Scientist: The target is a STAS domain-containing protein from Acidobacteriota: MPTNITQTINETDGHLILRVEGDMMLEDATLLEKLALEMRSHYGRTVTIDLADLDFMDSESAPILKRLEHEHGFTIEGMQIFLQSAIDSAERKRV

The starting antibody Fv, numbered sequentially along each chain, is: VH: QVQLVQSGPEVKKPGTSMKISCKASGFTLNDYAVQWVRQARGQRLEWIGWILIGVGFTNYAQKFQERVTITRDMSTSTAYMELSSLRSEDTAVYYCAAFKLGDFSGDYWGQGTLVTVSS VL: DIQMTQSPSSLSASVGDRVTITCRASQSIGSYLNWYQQKPGRAPKLLIYAASNLQSGVPSRFSGSGSGTDFTLTISSLQPEDFATYYCQQLFSPPETFGQGTKLEIK

The two are predicted to dock like this:
């Protein structure tokens, strides 16, 4: 299933959310990173990346998500347990 | 010499579609967002939507969501806006504006495109 | 949607006058506000970005201030070329709405 990214807003505080669905490969994760950075630059404030509906992520995407969280400071929410294991492995490789 | 050049004026009948081009001359749009706004005679500027050129991601005002499509062609440094199901209240001057990402200060505006919708 | 309300809707002033124009947001937008000048038949021209930063090439008689919900554009000494309509735009969240405009006429 192709990756689908939509922008939503938390109606309570106006916080920007990028909701990601489908199957994420490296090229999709690279585009997500560019989108998150570009949206933050355009709006002058950060966005939250919501992965609750993400079905799959290849192993090459995990370092991108780790970089988004730990180097760029984005909040990533809704992560499935198996996706978290892939990111934890990428974190150890970077050290 | 560095400018946005929009396509020429259009006269349309109600129920049809129009599509405006916005071409960067003397620079490329790769690191830009392009917004589209319109202005009816004597009225305020009205935001339609934008596109992040690099990733092709769009955002539209709810009023236009069902009728507007904003696209780009990176090889020609051109953005497009298409509005369907035209009605007389869509008569306006349509502008594109390019904003470099990460730089709030440097913008370029197209010259405007008059679209007239009449029976 | 964030509503942007400008005051006044129009005003008349003389060359040399100090002019202030205000813009109020219906919710806090931080400093994410631009000011534009538009002359008849022309595209808008950016004057002030991020509430208070003067755009390159814009005369220093223009200044902006404010944050949150209340913003002000000031022209310290009005010149004949300054008659135009002035707009604010919030860039905090989509739709990135404009104020209704303030038409400045020279007496």
């Amino acid at each position: 299933m192709p990756t689908n990214i939509t922008q939503t807003i938390n109606e309570t505080d106006g916080h920007l959310i990028l909701r990601v669905e489908g199957d994420m490969m490296l090229e999709d994760a690279t585009l997500l990173e560019k989108l998150a950075l570009e949206m933050r630059s355009h709006y002058g404030r950060t966005v939250t990346i919501d992965l609750a509906d993400l079905d799959f992520m290849d192993s090459e995407s995990a370092p991108i998500l780790k970089r988004l969280e730990h180097e760029h400071g984005f909040t990533i929410e809704g992560m499935q347990i198996f996706l978290q294991s892939a990111i934890d492995s990428a974190e150890r490789k970077r050290v | 010499q560095v400018q946005l050049v929009q396509s020429g004026p259009e006269v349309k009948k109600p129920g049809t579609s129009m599509k405006i081009s916005c071409k960067a001359s003397g620079f490329t749009l790769n690191d830009y967002a392009v917004q589209w706004v319109r202005q009816a005679r004597g009225q305020r500027l009205e935001w339609i939507g934008w596109i992040l050129i690099g990733v092709g991601f769009t955002n539209y005002a709810q009023k236009f969501q069902e009728r507007v499509t904003i696209t780009r062609d990176m090889s020609t440094s051109t953005a497009y806006m298409e509005l369907s199901s035209l009605r007389s209240e869509d008569t306006a001057v349509y502008y594109c504006a390019a904003f470099k990402l990460g730089d709030f200060s440097g913008d370029y505006w197209g010259q405007g495109t008059l679209v007239t919708v009449s029976s | 949607d964030i509503q942007m309300t400008q005051s006044p809707s129009s005003l008349s002033a003389s060359v040399g006058d100090r002019v202030t124009i205000t813009c109020r947001a219906s919710q806090s937008i931080g400093s994410y506000l631009n000011w534009y000048q538009q002359k008849p038949g022309r595209a808008p021209k950016l004057l002030i970005y991020a509430a208070s930063n003067l755009q390159s090439g814009v005369p220093s008689r223009f200044s902006g201030s404010g944050s949150g919900t209340d913003f002000t554009l000031t022209i310290s000494s009005l010149q004949p070329e300054d008659f135009a309509t002035y707009y604010c735009q919030q860039l905090f969240s989509p739709p990135e709405t404009f104020g209704q405009g303030t038409k400045l006429e020279i007496k």

Colleague: All the structures and binding effects here are computed predictions, not measurements.

Scientist: VL Glu96, in CDR-L3, hydrogen-bonds to the target's His42 and Tyr43 and lies against that tyrosine. How does VL Glu96Gln alter recognition?

Colleague: Predicted recognition worsens, and no reliable pose emerges. Glutamine is similar in size but neutral, so those bonds may depend on a charged carboxylate.

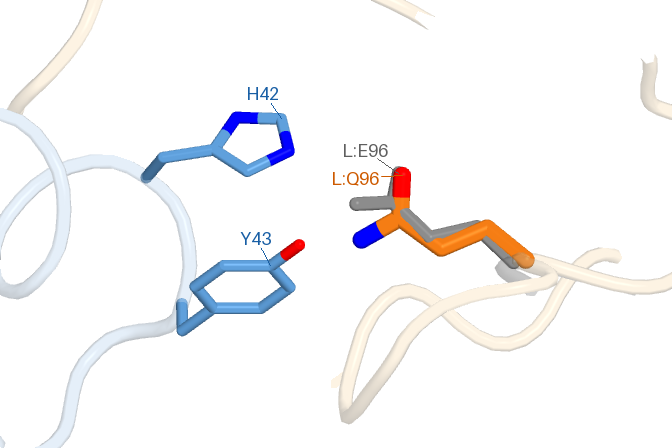
VL Glu96Gln overlaid on the earlier pose near target His42 and Tyr43, with the old side chain gray, the new one orange and target residues blue. Dashes in these pictures mark polar contacts in a single prediction; the text goes by what most predictions agree on, which may be fewer bonds.

Scientist: VH Val55, in CDR-H2, rests on the target's helical Leu31, Lys34 and Leu35. VH Val55Tyr: keep or toss?

Colleague: Toss; modelled binding worsens. The antibody's placement becomes uncertain, perhaps because tyrosine is too bulky to sit so close to the helix.

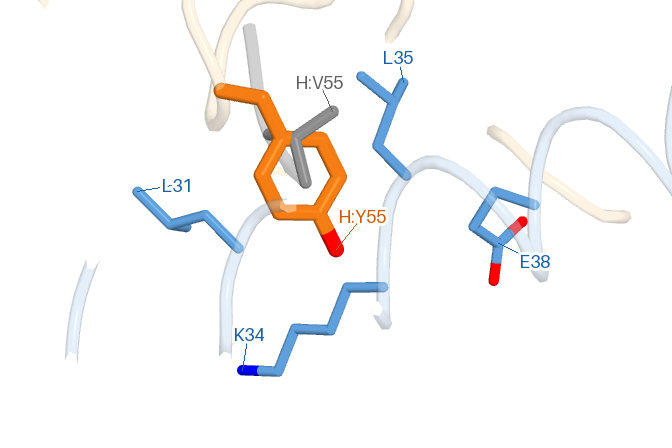
VH Val55Tyr with target Leu31, Lys34, Leu35 and Glu38.

Scientist: Next door, VH Gly54 only grazes target Lys34 and Glu38. Would VH Gly54Ser bind less well than the best design so far?

Colleague: No, it is predicted to bind about as well. Serine hydrogen-bonds to Glu38, but that may merely replace bonds to water. Glycine stays.

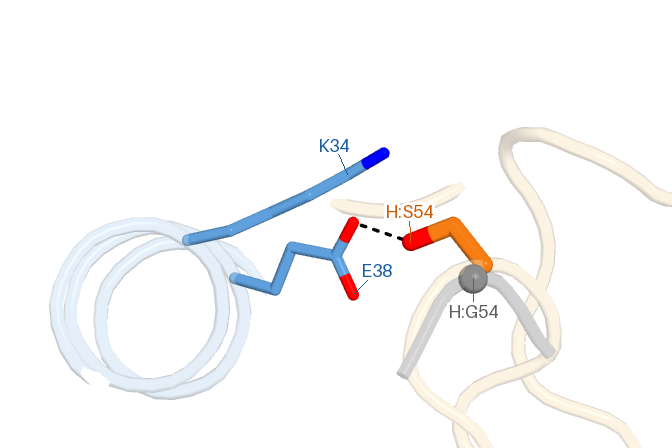
VH Gly54Ser with target Lys34 and Glu38.

Scientist: VH Leu52, also in CDR-H2, leans on target Glu38. Which way does VH Leu52Val shift affinity?

Colleague: Downward, by prediction, with no dependable pose. The shorter valine may fail to reach the helix.

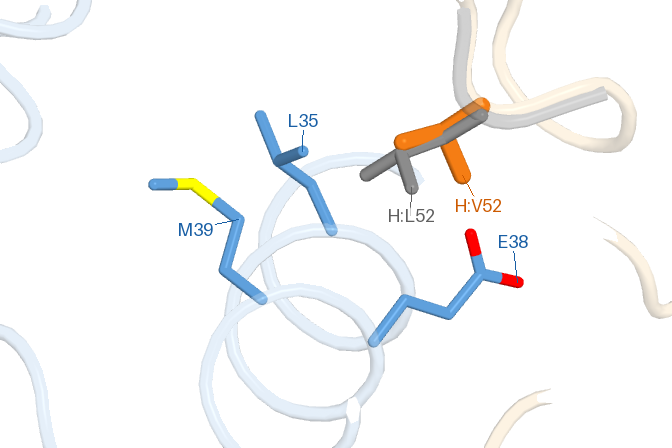
VH Leu52Val overlaid on the earlier pose near target Leu35, Glu38 and Met39.

Scientist: How does a larger residue at that same Glu38 contact, VH Leu52Tyr, affect recognition?

Colleague: Computed recognition worsens, again without a settled pose. Since smaller and larger replacements both lose, leucine's shape seems to suit the space, and it stays.

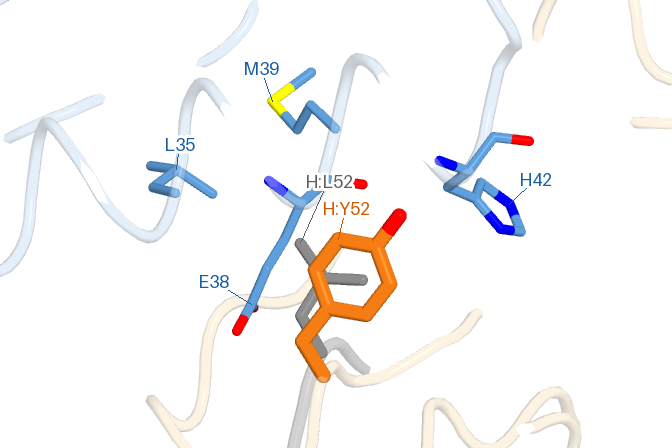
VH Leu52Tyr overlaid on the earlier pose near target Leu35, Glu38, Met39 and His42.

Scientist: VL Phe92, in CDR-L3, lies against the target's loop residue Arg45 and bonds to it through its own backbone. Keep or toss VL Phe92Leu?

Colleague: Toss; predicted binding worsens, and the pose is unclear. Leucine could still offer the backbone bond, so the loss probably concerns the flat ring, a good partner for arginine.

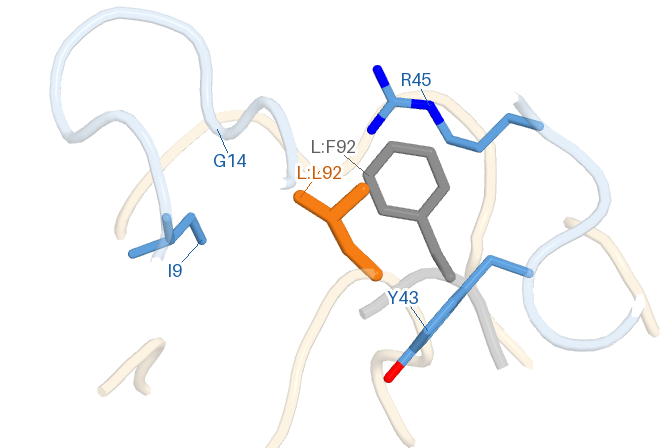
VL Phe92Leu with target Ile9, Gly14, Tyr43 and Arg45.

Scientist: VH Phe57, in CDR-H2, spans the target's strand residues Ile5, Thr6 and Gln7 and its helical Leu35. Would VH Phe57Ile bind less well?

Colleague: Yes, that is the prediction, and no convincing pose appears. Isoleucine is hydrophobic too, but may lack the breadth to bridge strand and helix.

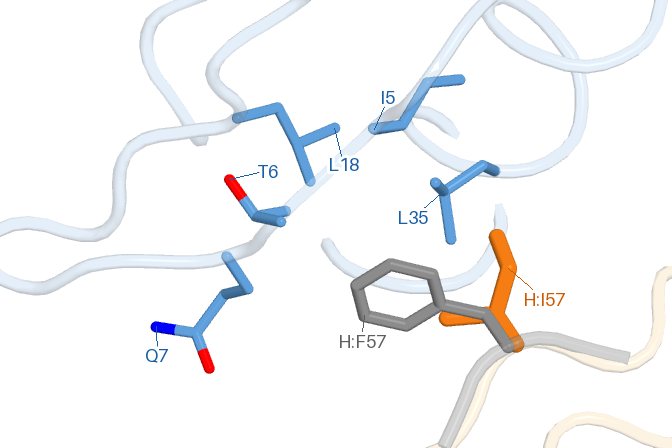
VH Phe57Ile overlaid on the earlier pose near target Ile5, Thr6, Gln7, Leu18 and Leu35.

Scientist: VH Ser105, in CDR-H3, has no consistent contact with the target. In which direction does VH Ser105Gly move affinity?

Colleague: Upward in the prediction, making this the best design so far. Glycine has no steady contact either, but VH Ala33 now meets target His42 while VH Trp50 lets go of it. Extra backbone freedom may help the loop settle, though the contacts don't establish that.

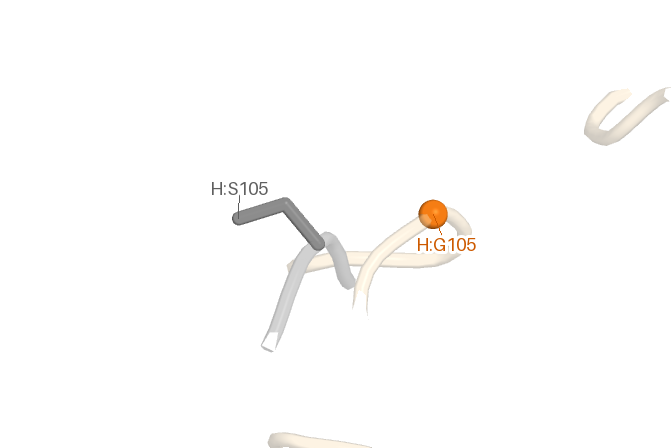
VH Ser105Gly, with no target residue close enough to show.

Scientist: With that glycine carried forward, VH Leu101 in CDR-H3 presses on target Glu38 and His42. What does VH Leu101Phe do to recognition?

Colleague: Modelled recognition worsens, so leucine stays. The ring keeps both contacts, and VL Ser93 gains one with target Ile9. However, VH Ala33 loses His42, VH Leu52 loses Glu38, and VL Tyr32 loses its bond to the target's Gly44 backbone. The added bulk probably displaces its neighbours.

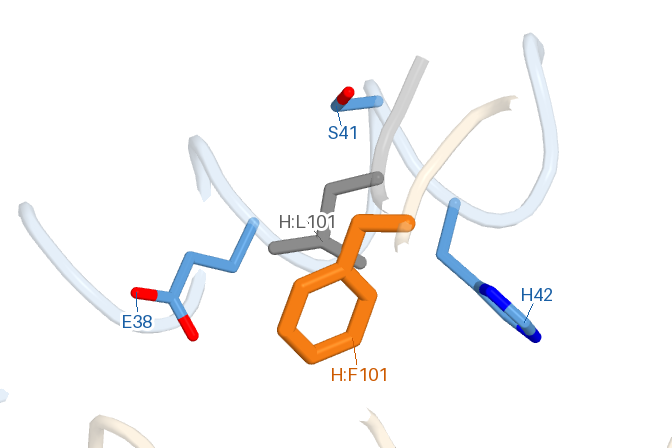
VH Leu101Phe with target Glu38, Ser41 and His42.

Scientist: VH Gly102 forms a backbone-to-backbone hydrogen bond with target Ser41. Is VH Gly102Ala one to keep or toss?

Colleague: Toss; binding is expected to worsen. Alanine only brushes Ser41. VH Leu101 and VL Tyr32 gain bonds to the target backbone, and VL Phe92 reaches target Ile9. But VH Trp50's bond and VL Pro94's packing with target Tyr43 disappear, as does VH Leu52's contact with target Met39. Even a methyl group seems enough to shift the fit.

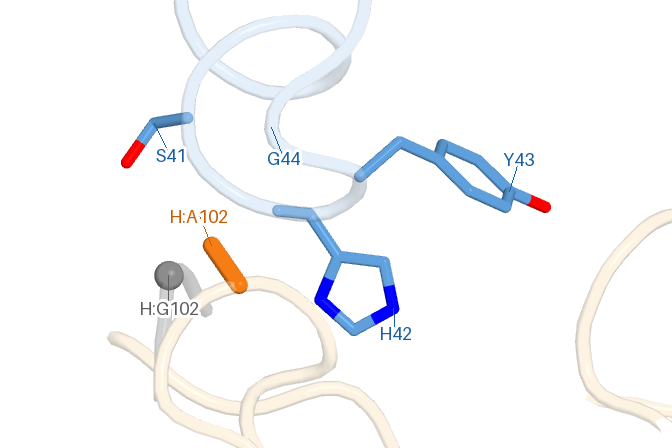
VH Gly102Ala with target Ser41, His42, Tyr43 and Gly44, the old binder overlaid on the new pose.

Scientist: VL Phe92 now covers target Gly14 as well as Arg45, and keeps its backbone bond. Would VL Phe92Asp bind less well?

Colleague: Yes, far less well by prediction, with no trustworthy pose. Aspartate might seem a natural partner for arginine, but like leucine it gives up the ring. Its charge may also be unwelcome near target Asp13.

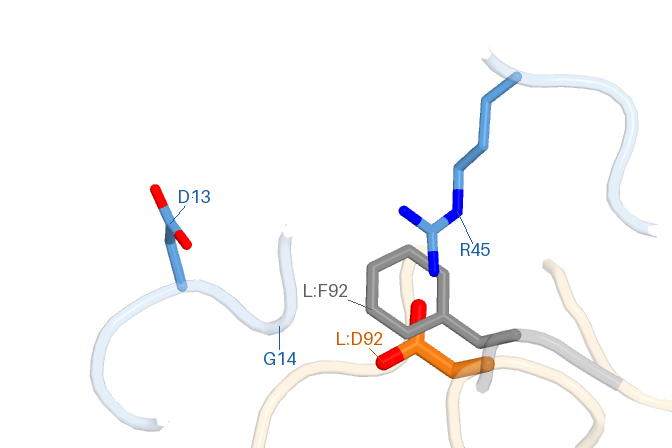
VL Phe92Asp overlaid on the earlier pose near target Asp13, Gly14 and Arg45.

Scientist: Beside it, VL Ser93 just skims target Ile9, Gly14, Leu16, Tyr43 and Arg45. Predict where VL Ser93Thr takes affinity.

Colleague: Upward; computed affinity rises, and this becomes the best design so far. Threonine sits firmly against Ile9 and Gly14. Its extra methyl probably fills a small gap over the target's strands.

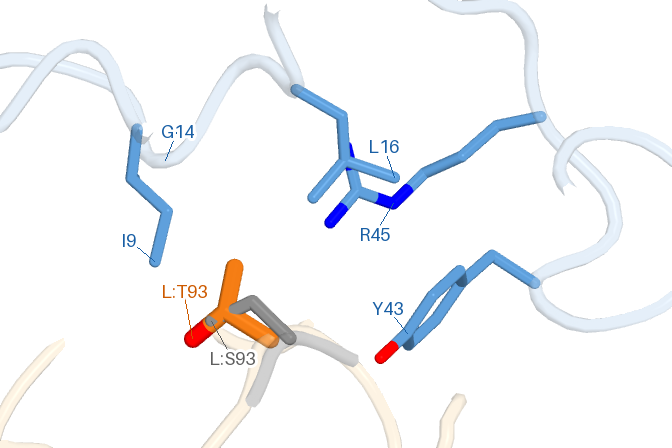
VL Ser93Thr with target Ile9, Gly14, Leu16, Tyr43 and Arg45.

Scientist: VH Phe99, at the start of CDR-H3, makes no lasting target contact. How does VH Phe99Lys change recognition?

Colleague: Predicted recognition improves, so lysine joins the best design so far. It makes no lasting contact either, which leaves the gain unexplained. An effect on loop shape or local charge is possible.

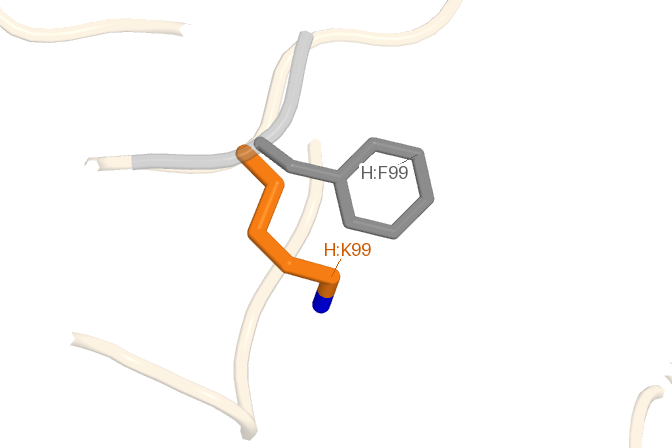
VH Phe99Lys, with no target residue close enough to show.

Scientist: In that design, VH Phe57 sits against target Ile5, Gln7, Leu35 and Met39. VH Phe57Ser: keep or toss?

Colleague: Toss; modelled binding worsens. Serine and the VH Thr58 backbone both bond to Gln7, but the ring's packing is gone and VH Trp50 loses Met39. VL Tyr32 switches its bond from the target's Gly44 backbone to that of Tyr43, and leaves Arg45. As with isoleucine, the likely problem is losing a broad cover for this hydrophobic patch.

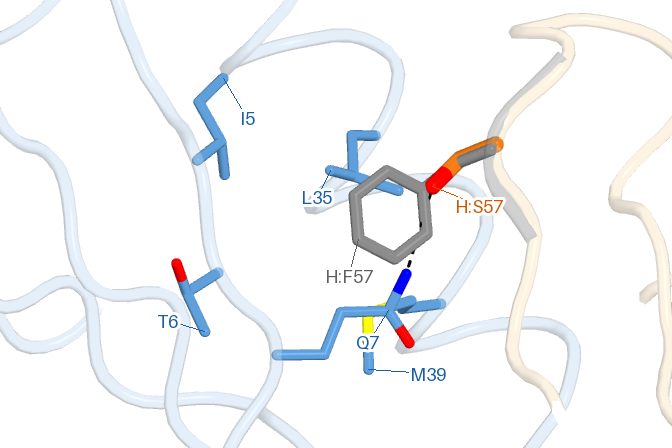
VH Phe57Ser with target Ile5, Thr6, Gln7, Leu35 and Met39.

Scientist: VH Phe104, in CDR-H3, rests on target Tyr43 and Gly44. Would VH Phe104Asn bind less well than the best design so far?

Colleague: No, about as well in the prediction, and phenylalanine stays. Asparagine holds no steady contact and VH Phe57 loses target Met39, but VH Lys99 gains a bond to the target's His42 backbone, which may compensate.

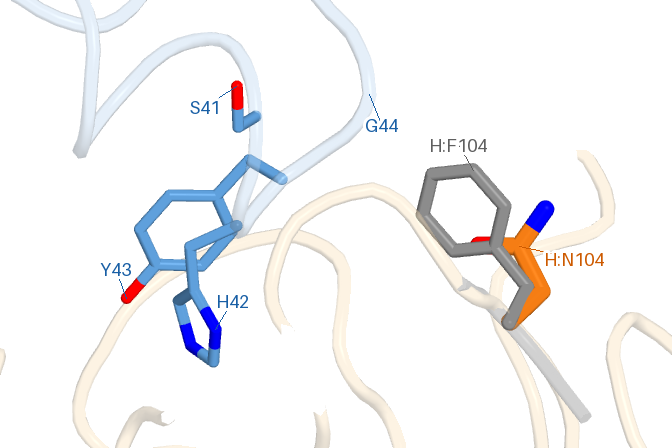
VH Phe104Asn with target Ser41, His42, Tyr43 and Gly44.

Scientist: Which design comes out best overall?

Colleague: The one combining VH Phe99Lys/Ser105Gly with VL Ser93Thr. It is predicted to bind far better than the start, with a confidently modelled interface. Its sequence is: VH: QVQLVQSGPEVKKPGTSMKISCKASGFTLNDYAVQWVRQARGQRLEWIGWILIGVGFTNYAQKFQERVTITRDMSTSTAYMELSSLRSEDTAVYYCAAKKLGDFGGDYWGQGTLVTVSS VL: DIQMTQSPSSLSASVGDRVTITCRASQSIGSYLNWYQQKPGRAPKLLIYAASNLQSGVPSRFSGSGSGTDFTLTISSLQPEDFATYYCQQLFTPPETFGQGTKLEIK

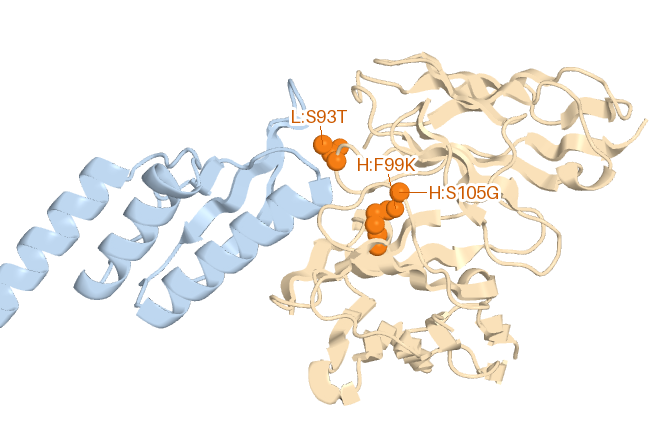
The final complex, with the target pale blue, the binder pale orange and side chains that differ from the start as orange spheres.

Scientist: So what does this target want from a binder?

Colleague: Around target His42 and Tyr43, the predictions favor a carboxylate at VL 96, supported by VH Ala33, VH Trp50 and VL Pro94, which go untested. They favor aromatic rings at VH 57, bridging strand and helix, and at VL 92, against target Arg45.

Along the helix they prefer modest aliphatic side chains, VH Leu52, Val55 and Leu101, with VH Gly102 bonding to the target's Ser41 backbone. Threonine at VL 93 suits target Ile9 and Gly14. VH Lys99 and Gly105 seem to help indirectly, while VH 54 and 104 tolerate the polar replacements tried.

The predictions argue against adding bulk along the helix, shortening VH Leu52, neutralising VL Glu96, or trading the rings at VH 57 and VL 92 for aliphatic or polar side chains.